# Designing an antibody Fv against a DUF4180 protein

The target is a DUF4180 domain-containing protein from Eubacteriales.

Target sequence: MNIVNNERQPVAVIDPATRFLSVQDILDAMVTAQYSNNCGGLVIYSESLGEAFFDLRSGYAGEVLQKFSNYDMKLAVIGDFGHCKSRSLRDFVRECNRGNRVFFKPSLEAGLQALAVL

Starting Fv, with heavy (H:) and light (L:) chains each numbered sequentially: VH: EVQLVQSGAEVKKPGESLKISCKGSGYTYTSDLIGWVRQMPGKGLEWMGIILISYGNARYSPSFQGQVTISADKSISTAYLQWSSLKASDTAMYYCARIVLRASGGDEIIWGQGTMVTVSS VL: DIQMTQSPSTLSASVGDRVTITCRASQSKTSYVAWYQQRPGKAPKLLIYKASTLASGVPSRFSGSGSGTEFTLTISSLQPDDFATYYCQHFKLRRGTMTFGQGTKVEIK

Predicted complex (target, then binder):
């Protein structure tokens, strides 16, 4: 992982070539970023995530978000969310982006800026 | 209930060194944090420090900074607590606790059975 | 760092009583809080984690609640097996820090 300072805190940026095969893999990355590098935020590219993360019925995204909330960690997911066909996914992305915990952004720069909030 | 396996009881003299161990069964992971807890006879639980096994970074309670060394061997999923020179006041029960962030279902905190350390002339 | 203060330090109750143990944090914020039972001569046993989540195998008479600065462990109907000392615990992953309350000894009449 690559550590980037966004003026407010260290942020861990995960290489887009990384593949998270399970929710547990994401939590392991969160622990490493937070404990080893004192990061307050994590950036994951959407291509690192499986389709189950974006299928809200799987519960994967919900579980990830719950864990990040429980451990006071922010998450930015980088990808093209303007082409979502699912209304439930679009509403979920919009609601997350209105909050202060998890963000879905089109670029690394936008993601890092979102993770600098509070 | 599955427990971490700690090394056996120790009887030591002041000035001797000691290294006790806490071995996890079955897996080694980046999210596997081991904490050490002291309990003096008849007293409460005191946090000594914590280590992330996969990276070997130990952090200490202020009361124990410089008093003990916490280390790990990732290859055998084992954490260690070590004294260079024991004191009689080190007589206590020592527990390890494993904190594992789980994606679902399982308990996140598991305790070892304890290691009694007795330091006397 | 966050300090955790438990009350009461000792509690006497009868079988069937509702028992409440309070743990107060020195700072107001969302925290990871766990509760443990320790019987004499035994390692601590996890009862509650994340303030209110019941650990596997723990009887439903145990419950946890609270947020901010005040957290409670409740035993809805005290049983003979509940004679033990109880500890609250706070953990913060980012700092790698942890604190325990002083403990509450529950004595059954």
């Amino acid at each position: 992982m690559n550590i980037v300072n966004n003026e407010r805190q260290p942020v861990a940026v995960i290489d887009p070539a990384t593949r998270f095969l399970s929710v547990q893999d994401i939590l392991d990355a969160m622990v490493t970023a937070q404990y080893s590098n004192n990061c307050g935020g994590l950036v994951i590219y959407s291509e690192s995530l499986g389709e189950a993360f974006f299928d809200l019925r799987s519960g994967y995204a919900g579980e990830v978000l719950q864990k990040f909330s429980n451990y006071d960690m922010k998450l930015a997911v980088i990808g093209d969310f303007g082409h979502c066909k699912s209304r439930s996914l679009r509403d979920f992305v919009r609601e997350c982006n209105r909050g202060n915990r998890v963000f879905f952004k089109p670029s690394l720069e936008a993601g890092l800026q979102a993770l600098a909030v509070l | 209930e599955v427990q971490l396996v700690q090394s056996g009881a120790e009887v030591k003299k002041p000035g001797e060194s000691l290294k006790i161990s806490c071995k996890g069964s079955g897996y080694t992971y980046t999210s596997d944090l081991i904490g050490w807890v002291r309990q003096m006879p008849g007293k409460g639980l005191e946090w000594m420090g914590i280590i992330l096994i996969s990276y070997g970074n130990a952090r200490y309670s202020p009361s124990f900074q410089g008093q003990v060394t916490i280390s790990a061997d990732k290859s055998i999923s084992t954490a260690y607590l070590q004294w260079s020179s024991l004191k009689a006041s080190d007589t206590a029960m020592y527990y390890c606790a494993r904190i594992v962030l789980r994606a679902s279902g399982g308990d996140e905190i598991i305790w070892g059975q304890g290691t009694m350390v007795t330091v006397s002339s | 760092d966050i300090q955790m203060t438990q009350s009461p330090s000792t509690l006497s109750a009868s079988v069937g009583d509702r028992v409440t143990i309070t743990c107060r944090a020195s700072q107001s914020k969302t925290s990871y809080v766990a509760w443990y039972q320790q019987r004499p001569g035994k390692a601590p046993k996890l009862l509650i984690y994340k303030a209110s989540t019941l650990a596997s195998g723990v009887p439903s008479r145990f419950s946890g609640s609270g947020s901010g600065t005040e957290f409670t462990l409740t035993i809805s109907s005290l049983q003979p097996d509940d004679f033990a000392t109880y500890y609250c615990q706070h953990f913060k992953l980012r700092r790698g820090t942890m604190t325990f309350g002083q403990g509450t000894k529950v004595e059954i009449k």

All structures and binding effects here are predicted from modelled interfaces, not measured.

## Round 1

H:A103T is expected to weaken the complex. In CDR-H3, H:Ala103 packs against the target's helical Val23 and Gln24 and hydrogen-bonds to Gln24 through its backbone (residues without a prefix are the target's). Threonine keeps the packing but loses the bond, perhaps because its branched side chain shifts the loop. H:Asp107 also takes over from H:Glu108 at Lys67 and Tyr71. The starting design remains the reference.

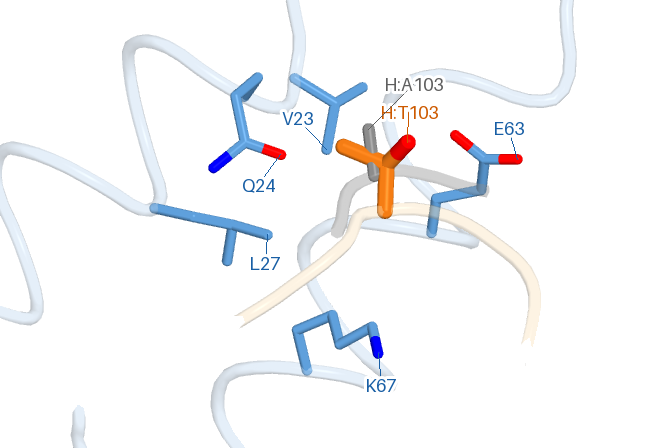
H:A103T near Val23 and Gln24, with the old side chain gray, the new one orange and target residues blue, as in all close-ups. In every panel, a dashed line is a polar contact in that particular model; some don't hold up in repeat predictions, and the text doesn't count them.

## Round 2

With L:L93V and L:R94H in CDR-L3, the complex is predicted to form far less readily. L:Leu93 lies across Val31, Gln34, Tyr35 and Tyr71; the shorter valine packs only on Tyr71, though its backbone bonds to Tyr35. Histidine rests on Asp72, giving up arginine's hydrogen bonds to Gln9 and Asn38. CDR-H2 also loses bonds to Tyr35. Lost reach may explain the result, and neither substitution is kept.

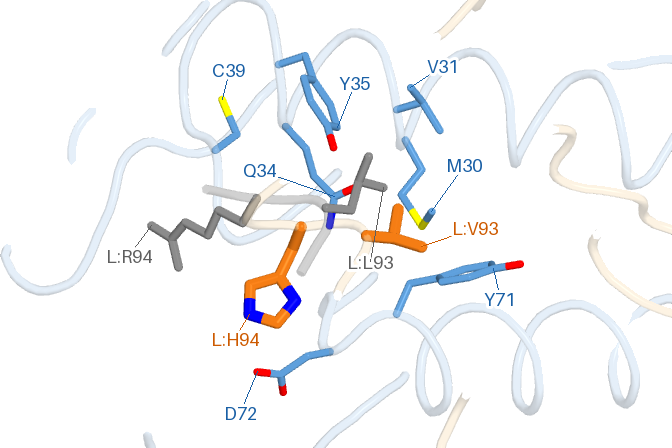
L:L93V and L:R94H with Val31, Gln34, Tyr35, Tyr71 and Asp72.

## Round 3

The predicted effect of H:I50V with H:N57S is that binding gets weaker. Both CDR-H2 positions keep their backbone hydrogen bonds to Tyr35, but valine, a carbon smaller than isoleucine, no longer packs against it. That loss may matter, as may the vanished salt bridge between H:Glu108 and Lys67. The reference stands.

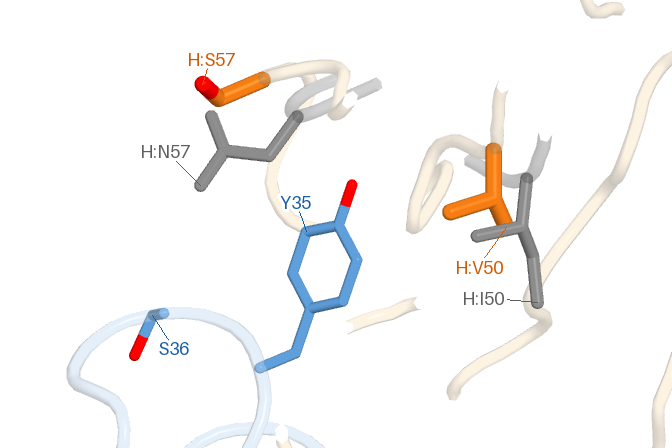
H:I50V and H:N57S beside Tyr35 and Ser36.

## Round 4

After H:N57D, the modelled interface is plausibly more stable. Aspartate retains asparagine's backbone bond to Tyr35 and now packs against it too, while H:Ile50 loses its own bond there. No salt bridge appears, so closer fit is a likelier explanation than charge pairing. This design becomes the reference.

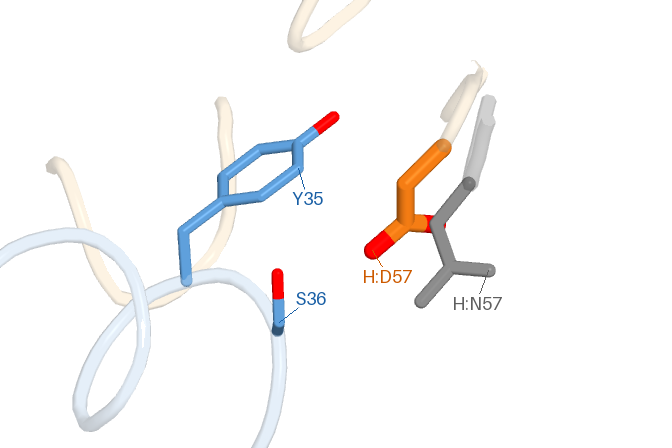
H:N57D beside Tyr35 and Ser36.

## Round 5

Carrying H:D57I, H:L101F and L:Y32L, the Fv is predicted to bind more readily. H:Ile57 extends its packing from Tyr35 to Ser36, and the H:Ile50 bond returns. In CDR-H3, phenylalanine keeps leucine's contacts with Gln24, Val31 and Tyr71, offering a broader nonpolar face. In CDR-L1, leucine takes tyrosine's place against Tyr71.

Better hydrophobic packing may outweigh the lost Lys67 salt bridge and Glu63 hydrogen bond, though no single substitution can be credited. All three enter the reference.

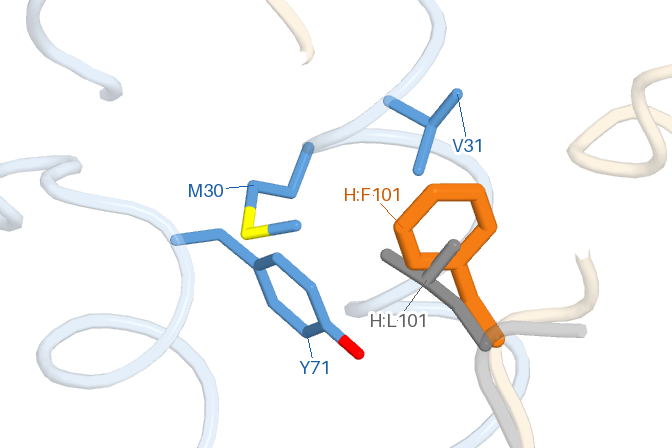
H:L101F with Met30, Val31 and Tyr71.

## Round 6

As for L:R94S, predicted binding is essentially unaffected. Serine still packs on and hydrogen-bonds to Asn38, in a target loop, but lacks arginine's contacts with Gln9 and Gln34. Those longer-reaching contacts therefore seem dispensable here. The reference keeps arginine.

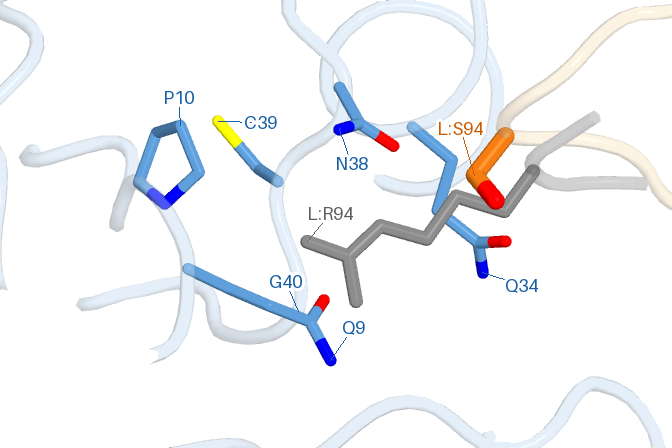
L:R94S with Gln9, Gln34 and Asn38.

## Round 7

Together, L:L93I and L:R95G are expected to strengthen the complex. Isoleucine keeps leucine's packing on Gln34 and Tyr35 and exchanges Val31 for Tyr71. L:Arg95 has no stable contact, and the glycine replacing it only grazes Gln34, Tyr35 and Asn38. H:Arg59 gains a bond to the Ser36 backbone. Removing a bulky, unengaged side chain may let the loops settle against the helix. Both substitutions join the reference.

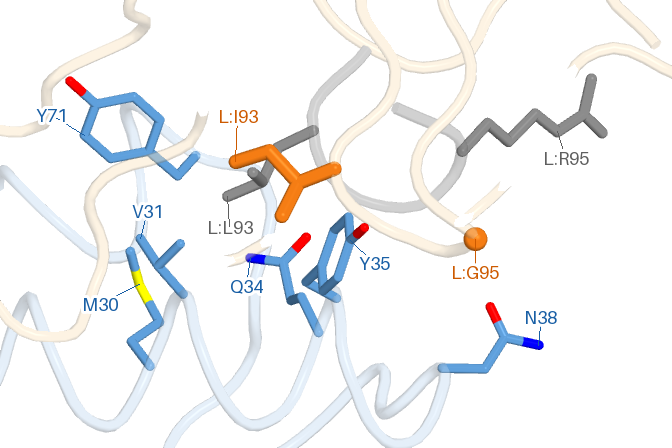
L:L93I and L:R95G with Val31, Gln34, Tyr35, Asn38 and Tyr71.

## Round 8

Upon H:F101L and L:G96N, the modelled complex forms far less readily. In the reference, H:Phe101 spans Leu27, Val31 and Tyr71, whereas leucine packs only on Tyr71. In CDR-L3, L:Gly96 just brushes Tyr35; asparagine packs against it and bonds to its backbone, while H:Arg59 loses its bond to that backbone. An underfilled hydrophobic patch or crowding at Tyr35 could be responsible. Both substitutions are dropped.

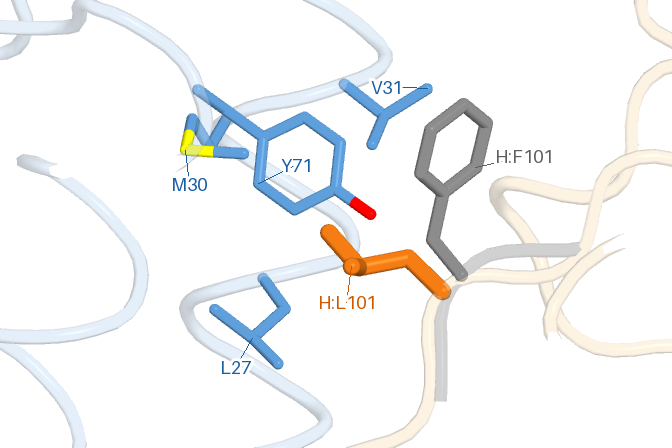
H:F101L with Leu27, Val31 and Tyr71.

## Round 9

The expected effect of H:R59L, H:E108I and L:G95L is that binding gets much weaker. No reliable pose emerges, so only the old contacts can guide us. H:Arg59 bonds to the backbone of Tyr35 and Ser36, and H:Glu108 to Tyr71. Aliphatic side chains cannot make these bonds, and leucine adds bulk where L:Gly95 approaches the target. The causes cannot be separated, and the reference stays.

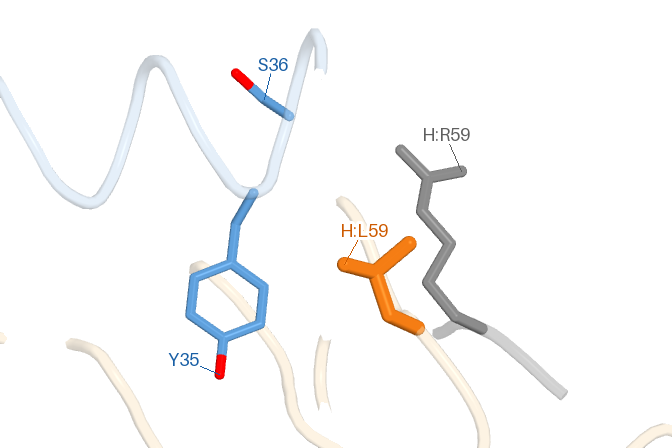
H:R59L with Tyr35 and Ser36.

## Round 10

After H:L52N and H:I57L in CDR-H2, the modelled interface is plausibly as stable as before. Both positions still pack on Tyr35, and H:Leu57 keeps the backbone bond while also touching Ser36. This edge seems to tolerate different side chains while Tyr35 stays covered. The reference is unchanged.

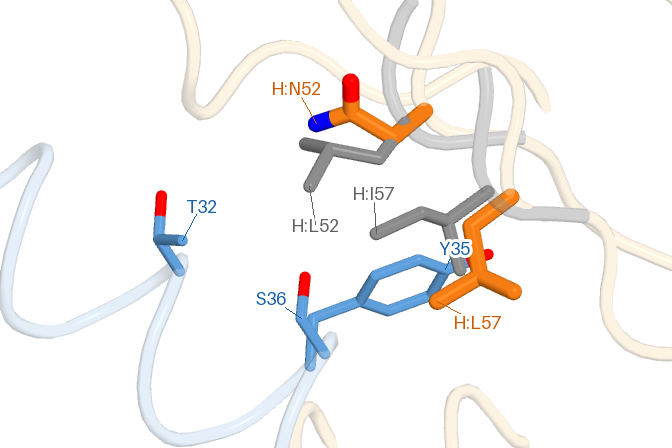
H:L52N and H:I57L with Thr32, Tyr35 and Ser36.

## Round 11

With H:A58G, H:F101N and L:K50V, the Fv is predicted to bind far less readily. H:58 is marginal to Tyr35 either way, and CDR-L2 trades a faint Tyr71 contact for valine packing on Asn70. H:Asn101 hydrogen-bonds to Tyr71 but loses Leu27, while the H:Glu108 bond to Tyr71 and the H:Arg59 bond to Ser36 disappear. A small amide probably suits this nonpolar patch poorly, although the other substitutions may contribute. None is kept.

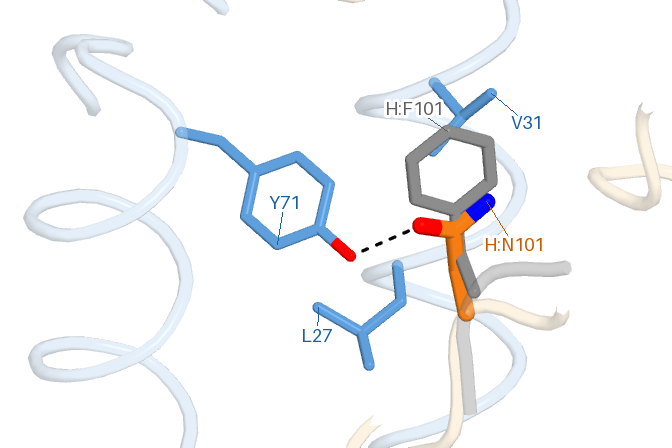
H:F101N with Leu27, Val31 and Tyr71.

## Round 12

Under L:I93Y, L:R94S and L:G96M, predicted binding suffers greatly. Tyrosine contacts only Tyr71, leaving methionine to occupy Gln34 and Tyr35, along with Val31. L:Ser94 makes no lasting contact, and H:Ile50 and H:Ile57 stop packing on Tyr35. Since serine alone is tolerated in round 6, the larger side chains are the likelier cause of this rearrangement. The reference stands.

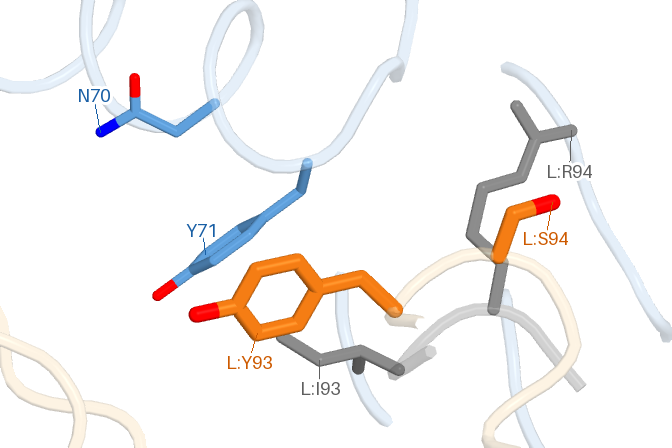
L:I93Y and L:R94S near Asn70 and Tyr71, with the old binder laid onto the new pose.

## Round 13

H:S31F is expected to weaken the complex. In CDR-H1, serine packs on Asp28 and Val31 and hydrogen-bonds to Asp28. Phenylalanine extends the packing to Thr32 but cannot make that bond, and H:Glu108 loses its bond to Tyr71. The carboxylate apparently prefers a hydroxyl neighbour to a nonpolar ring, so serine stays.

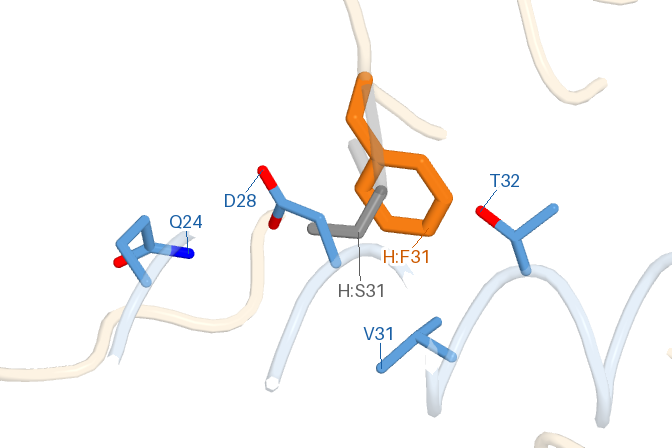
H:S31F with Asp28, Val31 and Thr32.

## Round 14

Upon H:Y29T, the complex is predicted to form about as readily. This CDR-H1 tyrosine packs on Gln24 and Asp28, while threonine touches only Gln24, suggesting that the ring adds little. The reference is retained.

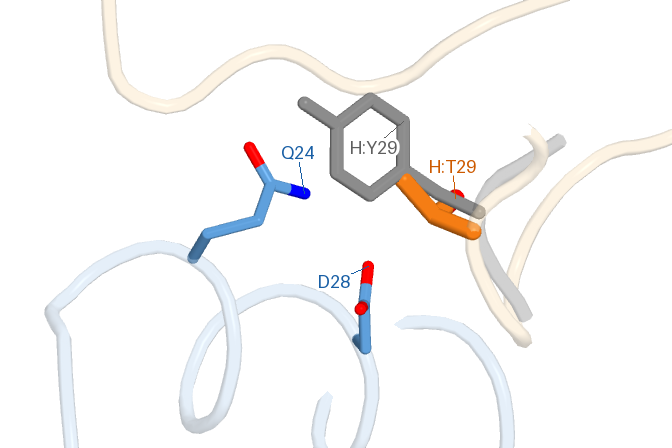
H:Y29T beside Gln24 and Asp28.

## What the target asks of a binder

The best design is the round 7 reference, carrying H:N57I, H:L101F, L:Y32L, L:L93I and L:R95G. Its interface is confidently modelled, and its predicted binding is far better than the starting design's.

Final sequence: VH: EVQLVQSGAEVKKPGESLKISCKGSGYTYTSDLIGWVRQMPGKGLEWMGIILISYGIARYSPSFQGQVTISADKSISTAYLQWSSLKASDTAMYYCARIVFRASGGDEIIWGQGTMVTVSS VL: DIQMTQSPSTLSASVGDRVTITCRASQSKTSLVAWYQQRPGKAPKLLIYKASTLASGVPSRFSGSGSGTEFTLTISSLQPDDFATYYCQHFKIRGGTMTFGQGTKVEIK

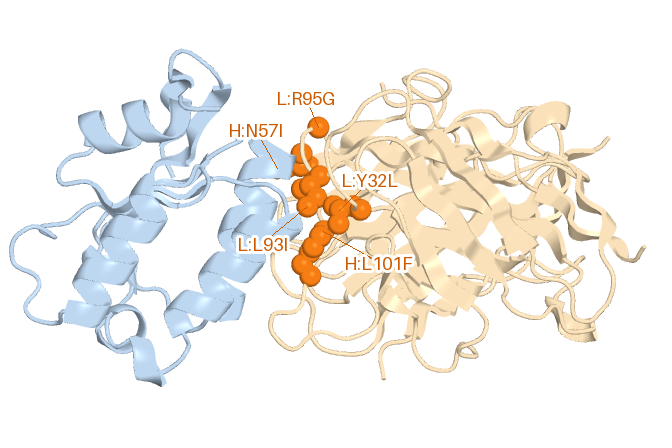
The final complex, with the target pale blue, the binder pale orange and side chains that differ from the start as orange spheres.

The predictions favor nonpolar cover over the target's helical face: phenylalanine at H:101 across Leu27, Val31 and Tyr71, isoleucine at L:93 across Gln34, Tyr35 and Tyr71, and aliphatic packing on Tyr35 from H:50 and H:57. Around these, they favor serine at H:31 for Asp28, arginine at H:59 for the Tyr35 and Ser36 backbone, and glutamate at H:108 for Tyr71. Small residues appear to suit H:103, L:95 and L:96, while H:29, H:52 and L:94 tolerate some change.

The predictions argue against threonine at H:103 and phenylalanine at H:31. Less certainly, because these substitutions come in combination, they also argue against shrinking H:101, stripping polarity from H:59 and H:108, and crowding CDR-L3 near Tyr35.